# Designing a minibinder for a bacterial phage-related protein

The target is a phage-related protein from bacteria: MKLIQWLGSSRTDVRAFPEDARIDAGWQLELVQRGEDPDDWKPMPTIDPGVREIRIREASGAFRIIYLATFEDRVLVLHAFQKKTQVTPKKDIELASQRLKRWRREI

The starting minibinder is: MKLLSEKSVKRLVAIIKRIFRRKMASNKKLGPEEKKRVANRQVSMFLKYLRETPAEEAFDYFIVEDQ

The two are predicted to dock like this:
């Protein structure tokens, strides 16, 4: 089972989700750690070919978790945020991309 | 090792049941009885995970509670 590696403030950001979104997010990440797909996701190839966005929809709003799990031993959580528009904001895409680039430089 | 308290487990299960039920309600491929069975199975898998996982690990993934 893969371990989670939280990049930047991503862990704190997930912890700040409303309770229903937070619990759904944790279960989706558990599925990814088992090597399974989350319930609802889309590819984010602009960041990296293997990067995906988990889509979480609750009464409290729409939330997203951007992650990379092409490794056998880990799941990188690049960014987590509440989606205020139908299109993922450019700033969130750029932040996830910056965190991945930084992570790669440091390994 | 220390497991989640019964109170925490009950709370998490109540919340996840609502989440799974809502997700099944939007499924157009399954009939009502199949949706019920799938949702119940998912709740059983979640409960098993909580009962078998050390609280520190479950806390990291579900980010639950007050300690």
């Amino acid at each position: 089972m893969k371990l989670i590696q939280w990049l930047g403030s991503s862990r704190t950001d997930v912890r700040a989700f409303p309770e229903d979104a937070r619990i759904d997010a944790g279960w989706q990440l558990e599925l990814v750690q088992r090597g399974e797909d989350p319930d609802d996701w889309k590819p984010m190839p602009t960041i990296d070919p293997g990067v995906r966005e988990i889509r979480i929809r609750e009464a409290s709003g729409a939330f997203r978790i951007i992650y990379l799990a092409t490794f056998e031993d880990r799941v990188l959580v690049l960014h987590a945020f509440q989606k205020k528009t139908q299109v993922t904001p450019k700033k969130d895409i750029e932040l996830a991309s910056q965190r991945l680039k930084r992570w790669r430089r440091e390994i | 090792m220390k497991l989640l308290s019964e109170k925490s487990v009950k709370r998490l299960v109540a919340i996840i049941k609502r989440i799974f039920r809502r997700k099944m309600a939007s499924n157009k491929k399954l009939g009502p009885e199949e949706k019920k069975r799938v949702a119940n199975r998912q709740v059983s898998m979640f409960l098993k995970y909580l009962r078998e996982t050390p609280a520190e690990e479950a806390f990291d993934y579900f980010i639950v509670e007050d300690q």

All structures and effects on binding described here come from a computational model, and none is measured.

## Around target Asp24, Trp27 and Ile23

The first candidate makes the replacement K23A in the binder's first helix, where Lys23 forms salt bridges with target Asp24 and Asp39. Predicted binding is greatly reduced, and the model cannot place the binder with confidence. Alanine has neither charge nor reach, so the likely cause is that both aspartates lose their partner.

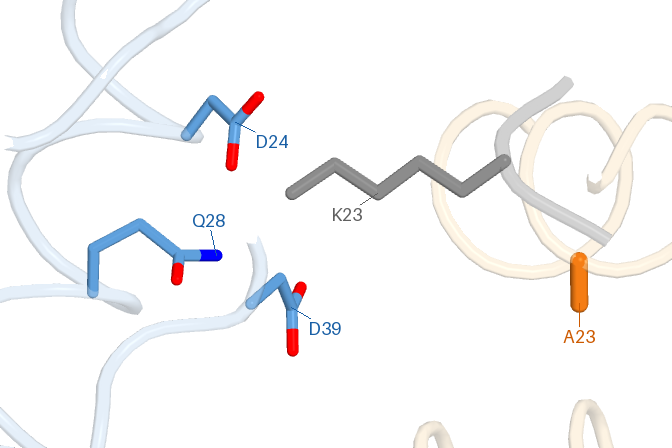
K23A laid onto the earlier pose, with the old side chain in gray, the new one in orange and target Asp24, Gln28 and Asp39 in blue. Dashes in these pictures mark polar contacts in a single prediction; the text counts only contacts that most of the models share.

The starting design is still the template, the best design so far, when Y49E replaces a second-helix tyrosine lying against target Trp27 and Glu30. Predicted affinity is much lower, with no reliable bound arrangement. Glutamate removes an aromatic surface and would bring a negative charge near target Glu30, and either could hurt.

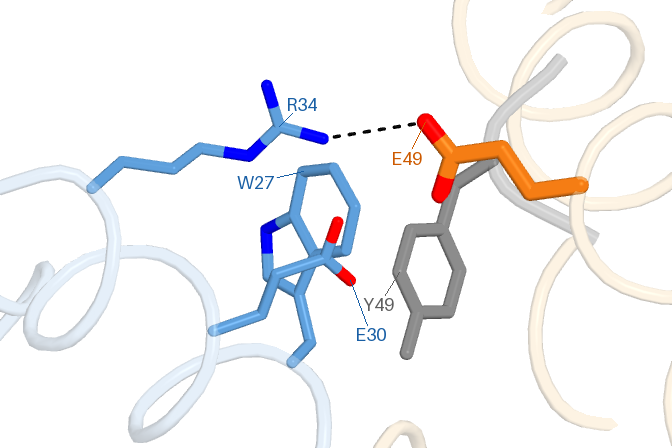
Y49E with target Trp27, Glu30 and Arg34.

Back on the first helix, I15H changes an isoleucine that rests on target Glu19, Asp20 and Ile23. This sharply reduces predicted binding and leaves the binder's position uncertain. A flat, polar ring probably fits poorly where an aliphatic side chain covered the carbon-rich parts of these residues.

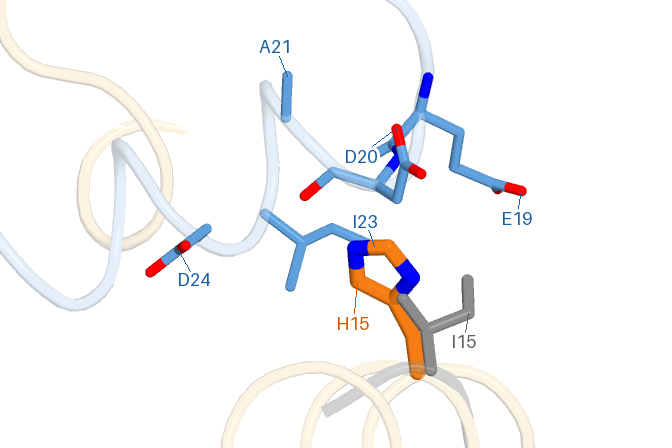
I15H laid onto the earlier pose, beside target Glu19, Asp20, Ala21, Ile23 and Asp24.

The next candidate pairs I16M with I63G. Binder Ile16, in the first helix, only grazes target Ile23 and Trp27, while binder Ile63, in the terminal loop, lies against target Val14, Arg15 and Arg22 and makes a backbone hydrogen bond to that last residue. Predicted binding is greatly improved, and both replacements enter the template.

Met16 now packs against target Trp27, and Gly63 just brushes the two arginines. Binder Phe20 also reaches target Asp39, and binder Gln42 gains a hydrogen bond to target Trp27. Flexible methionine may fit the tryptophan better, or glycine may relieve crowding in the loop, but their contributions cannot be separated.

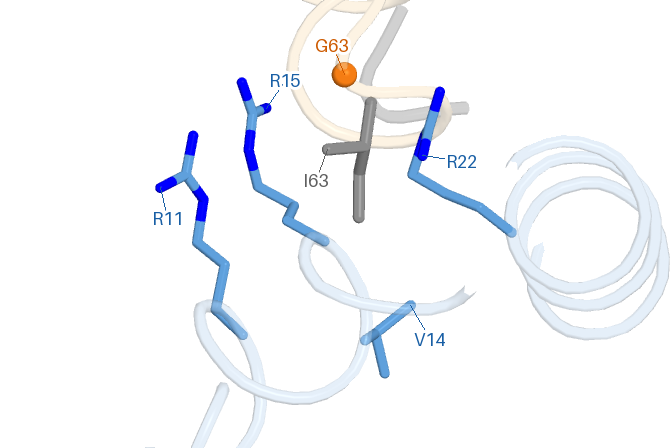
I63G with target Arg11, Val14, Arg15 and Arg22.

F20Y adds a hydroxyl to the first-helix ring that touches target Trp27 and Asp39. Predicted affinity is higher, and Tyr20 is carried forward. It keeps both contacts and adds hydrogen bonds to target Gln28 and Asp39. Tyrosine seems to suit this boundary between aromatic and polar surface because it can engage both.

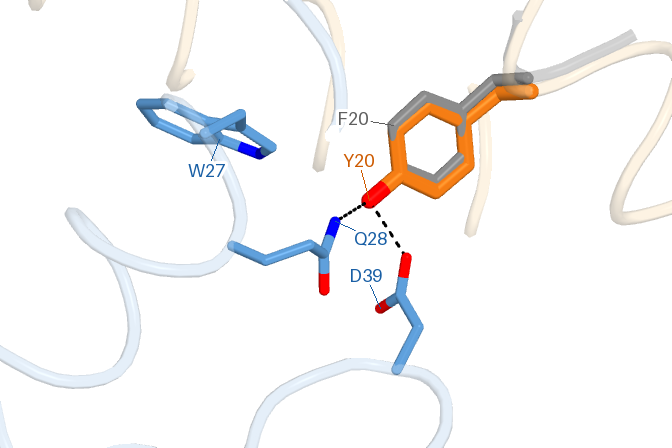
F20Y with target Trp27, Gln28 and Asp39.

## Near target Glu19 and Arg11

I15L revisits binder Ile15, which now contacts target Glu19 and Ile23. Predicted binding is essentially unchanged, so the template keeps isoleucine. Leucine holds those contacts and adds target Asp20, while binder Tyr61 loses its packing against target Leu29 and Glu30. Set beside the histidine result, this suggests that aliphatic character matters more here than branching.

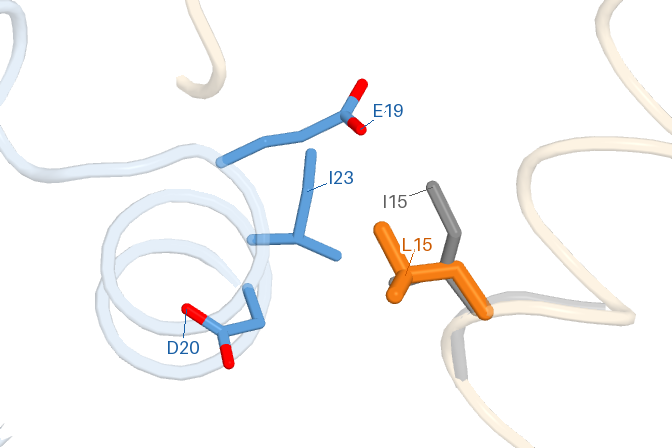
I15L with target Glu19, Asp20 and Ile23.

In the third helix, D60E lengthens an aspartate that has a salt bridge to target Arg11 and a backbone hydrogen bond to target Arg15. Predicted affinity stays about level, and Asp60 is retained. Glutamate makes the same bonds, so either acid appears to serve. New packing of binder Phe59 against target Arg15 and binder Phe62 against target Trp27 brings no clear benefit.

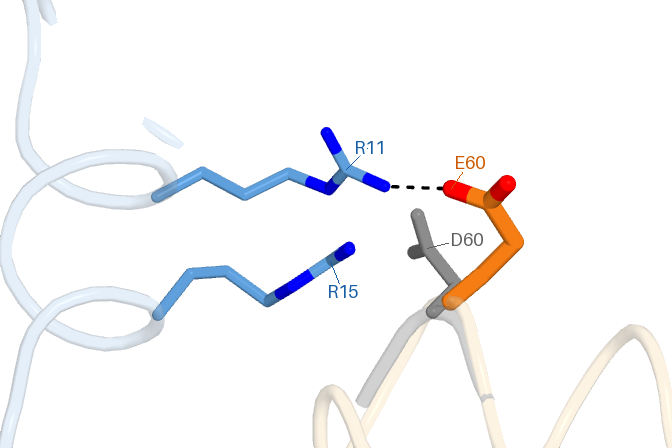
D60E with target Arg11 and Arg15.

R11N replaces the binder's own Arg11, a first-helix residue paired with target Glu19. There is little change in predicted binding, and the template stands. Asn11 makes no lasting contact with the target. The lost salt bridge evidently adds little, perhaps because water competes well for both charges.

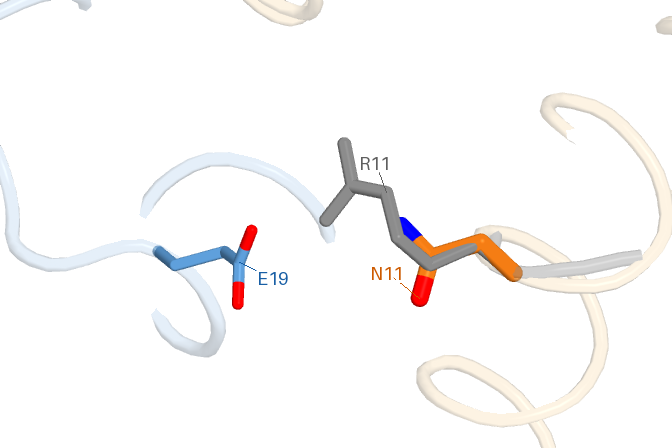
R11N with target Glu19.

## The surface surrounding target Trp27

F46W and F59Y enlarge two binder side chains together. Phe46, in the second helix, sits against target Trp27, and Phe59, in the third, makes a backbone hydrogen bond to target Arg15. Predicted affinity is far lower, and no dependable complex emerges. Tryptophan may be too bulky at position 46, though the added hydroxyl at 59 could also be responsible.

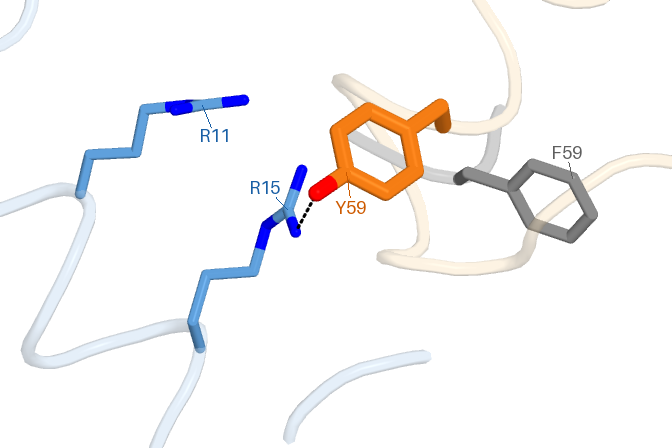
F59Y with target Arg11 and Arg15.

M45R puts a charge in place of a second-helix methionine that also touches target Trp27. Predicted binding is about the same, and Met45 stays. Arginine keeps the packing and forms a salt bridge with target Glu36, but it also approaches target Arg34, so attraction and repulsion may cancel.

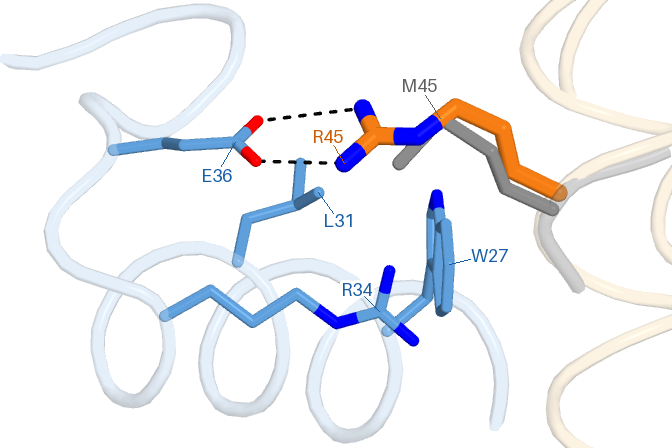
M45R with target Trp27, Leu31, Arg34 and Glu36.

Another candidate combines L12F and Q42F. Binder Leu12 leans on target Ile23 from the first helix, and binder Gln42 hydrogen-bonds to target Trp27 from the second. The pair strongly reduces predicted binding, leaving no trustworthy pose. Either ring could crowd the interface, and phenylalanine cannot reproduce the glutamine side chain's hydrogen bond.

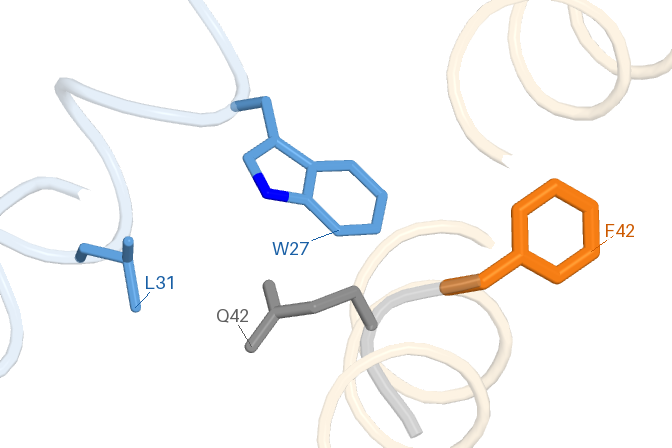
Q42F with target Trp27 and Leu31.

I19Y swaps a first-helix isoleucine lying on target Ile23 and Asp24 for tyrosine. Predicted affinity is much lower. Tyr19 still touches target Asp24 and hydrogen-bonds to target Asp39, but binder Lys23 loses its salt bridges to both, and binder Tyr20 loses its bond to target Gln28. The large ring seems to disrupt a polar network worth more than the bond it adds.

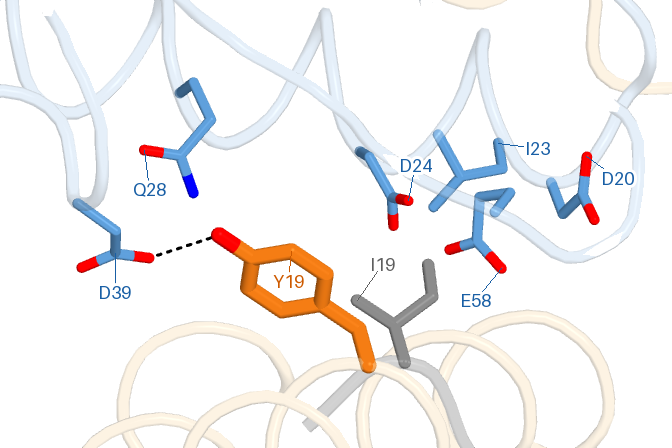
I19Y with target Asp20, Ile23, Asp24, Gln28, Asp39 and Glu58.

R11N returns alongside F46L, altering the binder arginine paired with target Glu19 and the ring packed against target Trp27. Predicted binding is reduced, and neither is kept. Asn11 again has no stable partner, while Leu46 still reaches the tryptophan. Since R11N alone makes little difference, leucine is the likelier cause, perhaps because it fills the space less fully than phenylalanine.

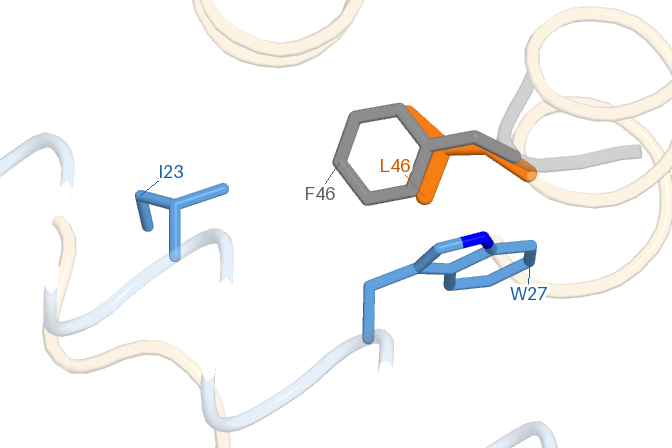
F46L with target Ile23 and Trp27.

## From target Glu30 to Arg15 and Arg22

Y61K changes a third-helix tyrosine that contacts target Ile4, Trp6, Gly26, Leu29 and Glu30. It also hydrogen-bonds to target Gln33 and to the backbone of Gly26 and Glu30. Predicted binding is improved, and Lys61 joins the template.

Lysine touches less of the target, but it keeps the Gly26 and Glu30 packing and the Gln33 bond, and adds a salt bridge to Glu30. Nearby, binder Phe62 gains contact with target Trp27, and binder Gly63 makes a backbone hydrogen bond to target Arg22. Matching the charge and resettling the neighbors plausibly outweigh the loss of the ring.

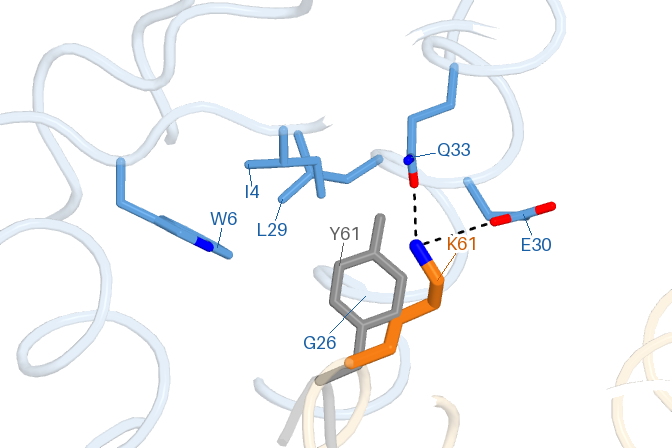
Y61K with target Ile4, Trp6, Gly26, Leu29, Glu30 and Gln33.

E52G and D60E come next. Binder Glu52, in the second helix, has no consistent target contact, while Asp60 bonds to target Arg11 and Arg15. Predicted affinity is effectively unchanged, and neither is adopted. Gly52 also stays clear of the target and Glu60 preserves the aspartate's bonds, which probably accounts for the level result.

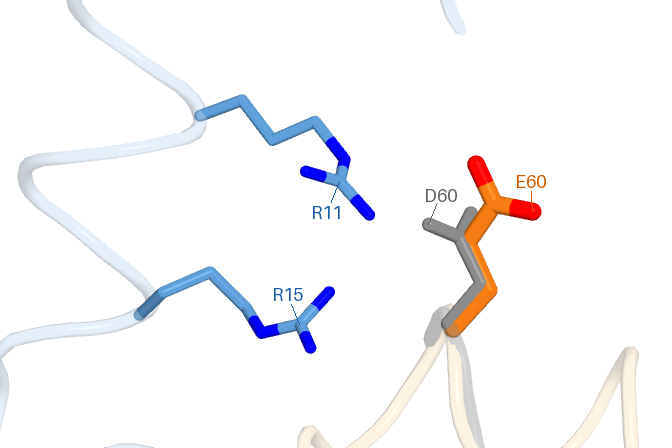
D60E with target Arg11 and Arg15.

Q42M and Y49I both alter the second helix, where Gln42 hydrogen-bonds to target Trp27 and Tyr49 covers target Trp27 and Glu30. A large reduction in predicted binding follows. Both new side chains touch the tryptophan, and Ile49 still meets target Glu30, but the binder shifts and its Tyr20 loses contact with target Trp27 and its bond to Gln28. The glutamine's bond, the tyrosine's ring or both may help set the binder's orientation.

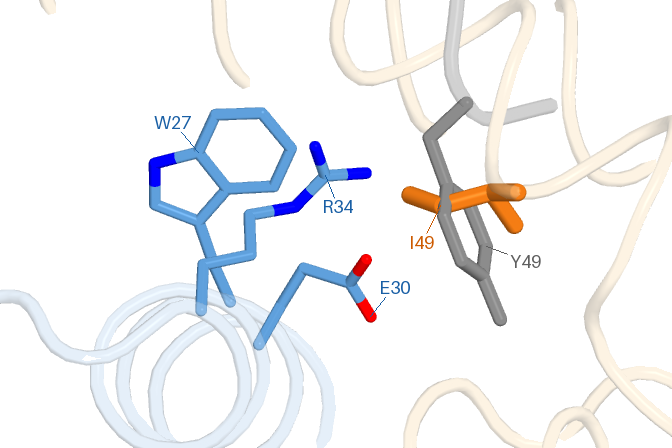
Y49I with target Trp27, Glu30 and Arg34.

K23R is then paired with F62Y. Binder Lys23 bridges target Asp24 and Asp39, and third-helix Phe62 lies across target Ile23, Gly26 and Trp27, with a backbone hydrogen bond to target Arg22. Predicted affinity is lower, so the template stands. Arg23 keeps both salt bridges, while Tyr62 trades its contact with target Trp27 for a hydrogen bond to the Gly26 backbone. Binder Val64 also leaves target Ile23. This candidate alone cannot show which replacement is at fault.

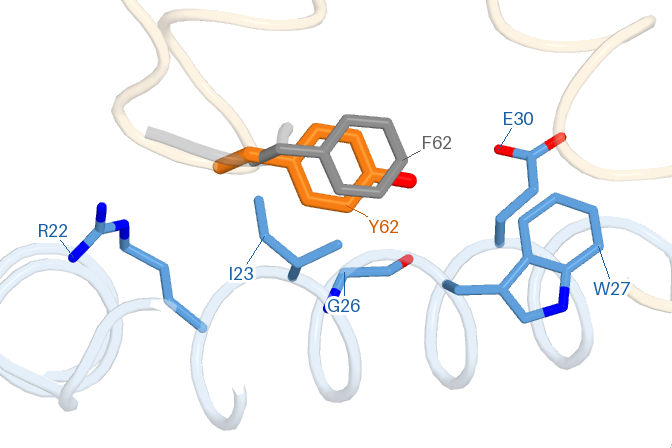
F62Y with target Arg22, Ile23, Gly26, Trp27 and Glu30.

D60E appears again, now with G63D. Binder Asp60 has its salt bridge to target Arg11 and backbone bond to target Arg15, and Gly63, in the binder's terminal loop, makes a backbone hydrogen bond to target Arg22. Predicted binding is practically unchanged, and neither replacement is kept. Glu60 forms salt bridges with target Arg11 and Arg15, while Asp63 pairs with target Arg15 and rests against both it and Arg22. The backbone bonds at both positions disappear, which may offset the extra charge pairing.

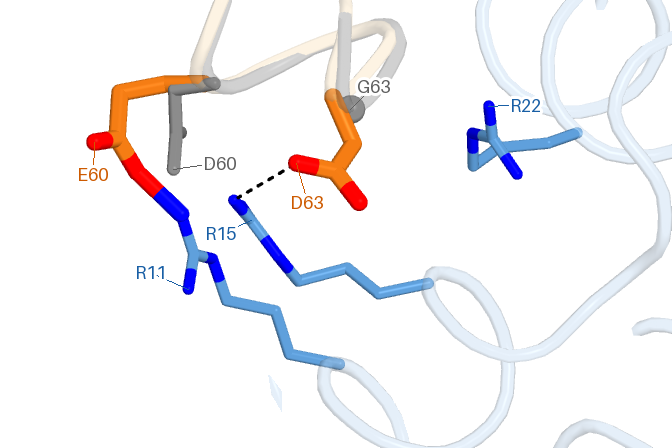
D60E and G63D with target Arg11, Arg15 and Arg22.

F62Y on its own adds a hydroxyl to the binder ring over target Ile23, Gly26 and Trp27. Predicted affinity is roughly the same, and Phe62 remains. Tyrosine keeps that packing and the backbone bond to target Arg22, with a mix of contacts gained and lost elsewhere. The reduction seen when it accompanies K23R therefore points to the arginine, alone or in combination, although its intact salt bridges leave the reason unclear.

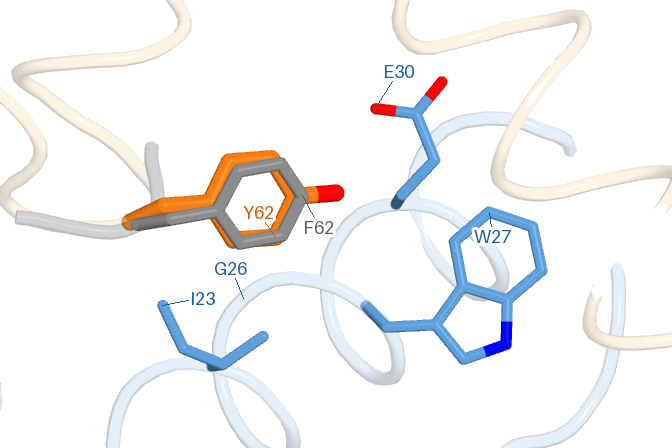
F62Y with target Ile23, Gly26, Trp27 and Glu30.

## The whole interface

The best design overall carries I16M, F20Y, Y61K and I63G. Its predicted binding is greatly improved over the start, and the model places it on the target with confidence.

Its sequence is: MKLLSEKSVKRLVAIMKRIYRRKMASNKKLGPEEKKRVANRQVSMFLKYLRETPAEEAFDKFGVEDQ

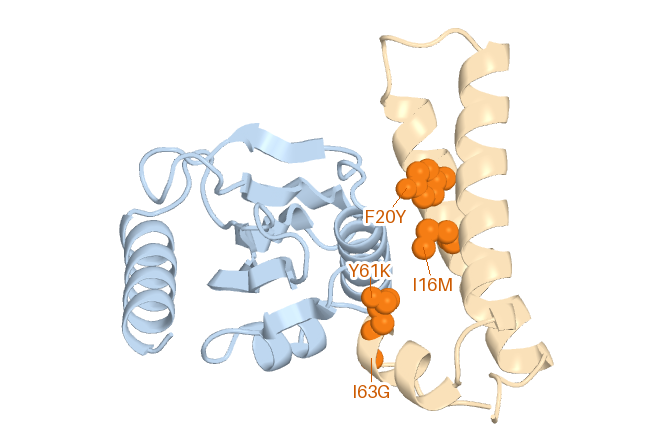
The final complex, with the target in pale blue, the binder in pale orange and the side chains that differ from the start as orange spheres.

The predictions favor a binder that surrounds target Trp27 with well-fitted side chains. Binder Met16, Tyr20, Met45, Phe46, Tyr49 and Phe62 pack against it, and Gln42 supplies a hydrogen bond. Beside this cluster, aliphatic residues at binder positions 12, 15 and 19 cover the surface around target Ile23 and Asp24.

Among the polar contacts, the model prefers lysine at binder position 23 for target Asp24 and Asp39, tyrosine at 20 for target Gln28 and Asp39, and lysine at 61 for target Glu30. Either acid at binder position 60 serves target Arg11. Position 63 accepts glycine or aspartate, and salt bridges from positions 11, 45 and 63 bring little net predicted benefit.

The predictions argue against removing the charge at binder position 23, putting an acid at 49, or introducing histidine at 15 or tyrosine at 19. They also suggest caution with arginine at 23 and with replacing binder Leu12, Gln42, Phe46 or Phe59, though that evidence comes only from paired replacements.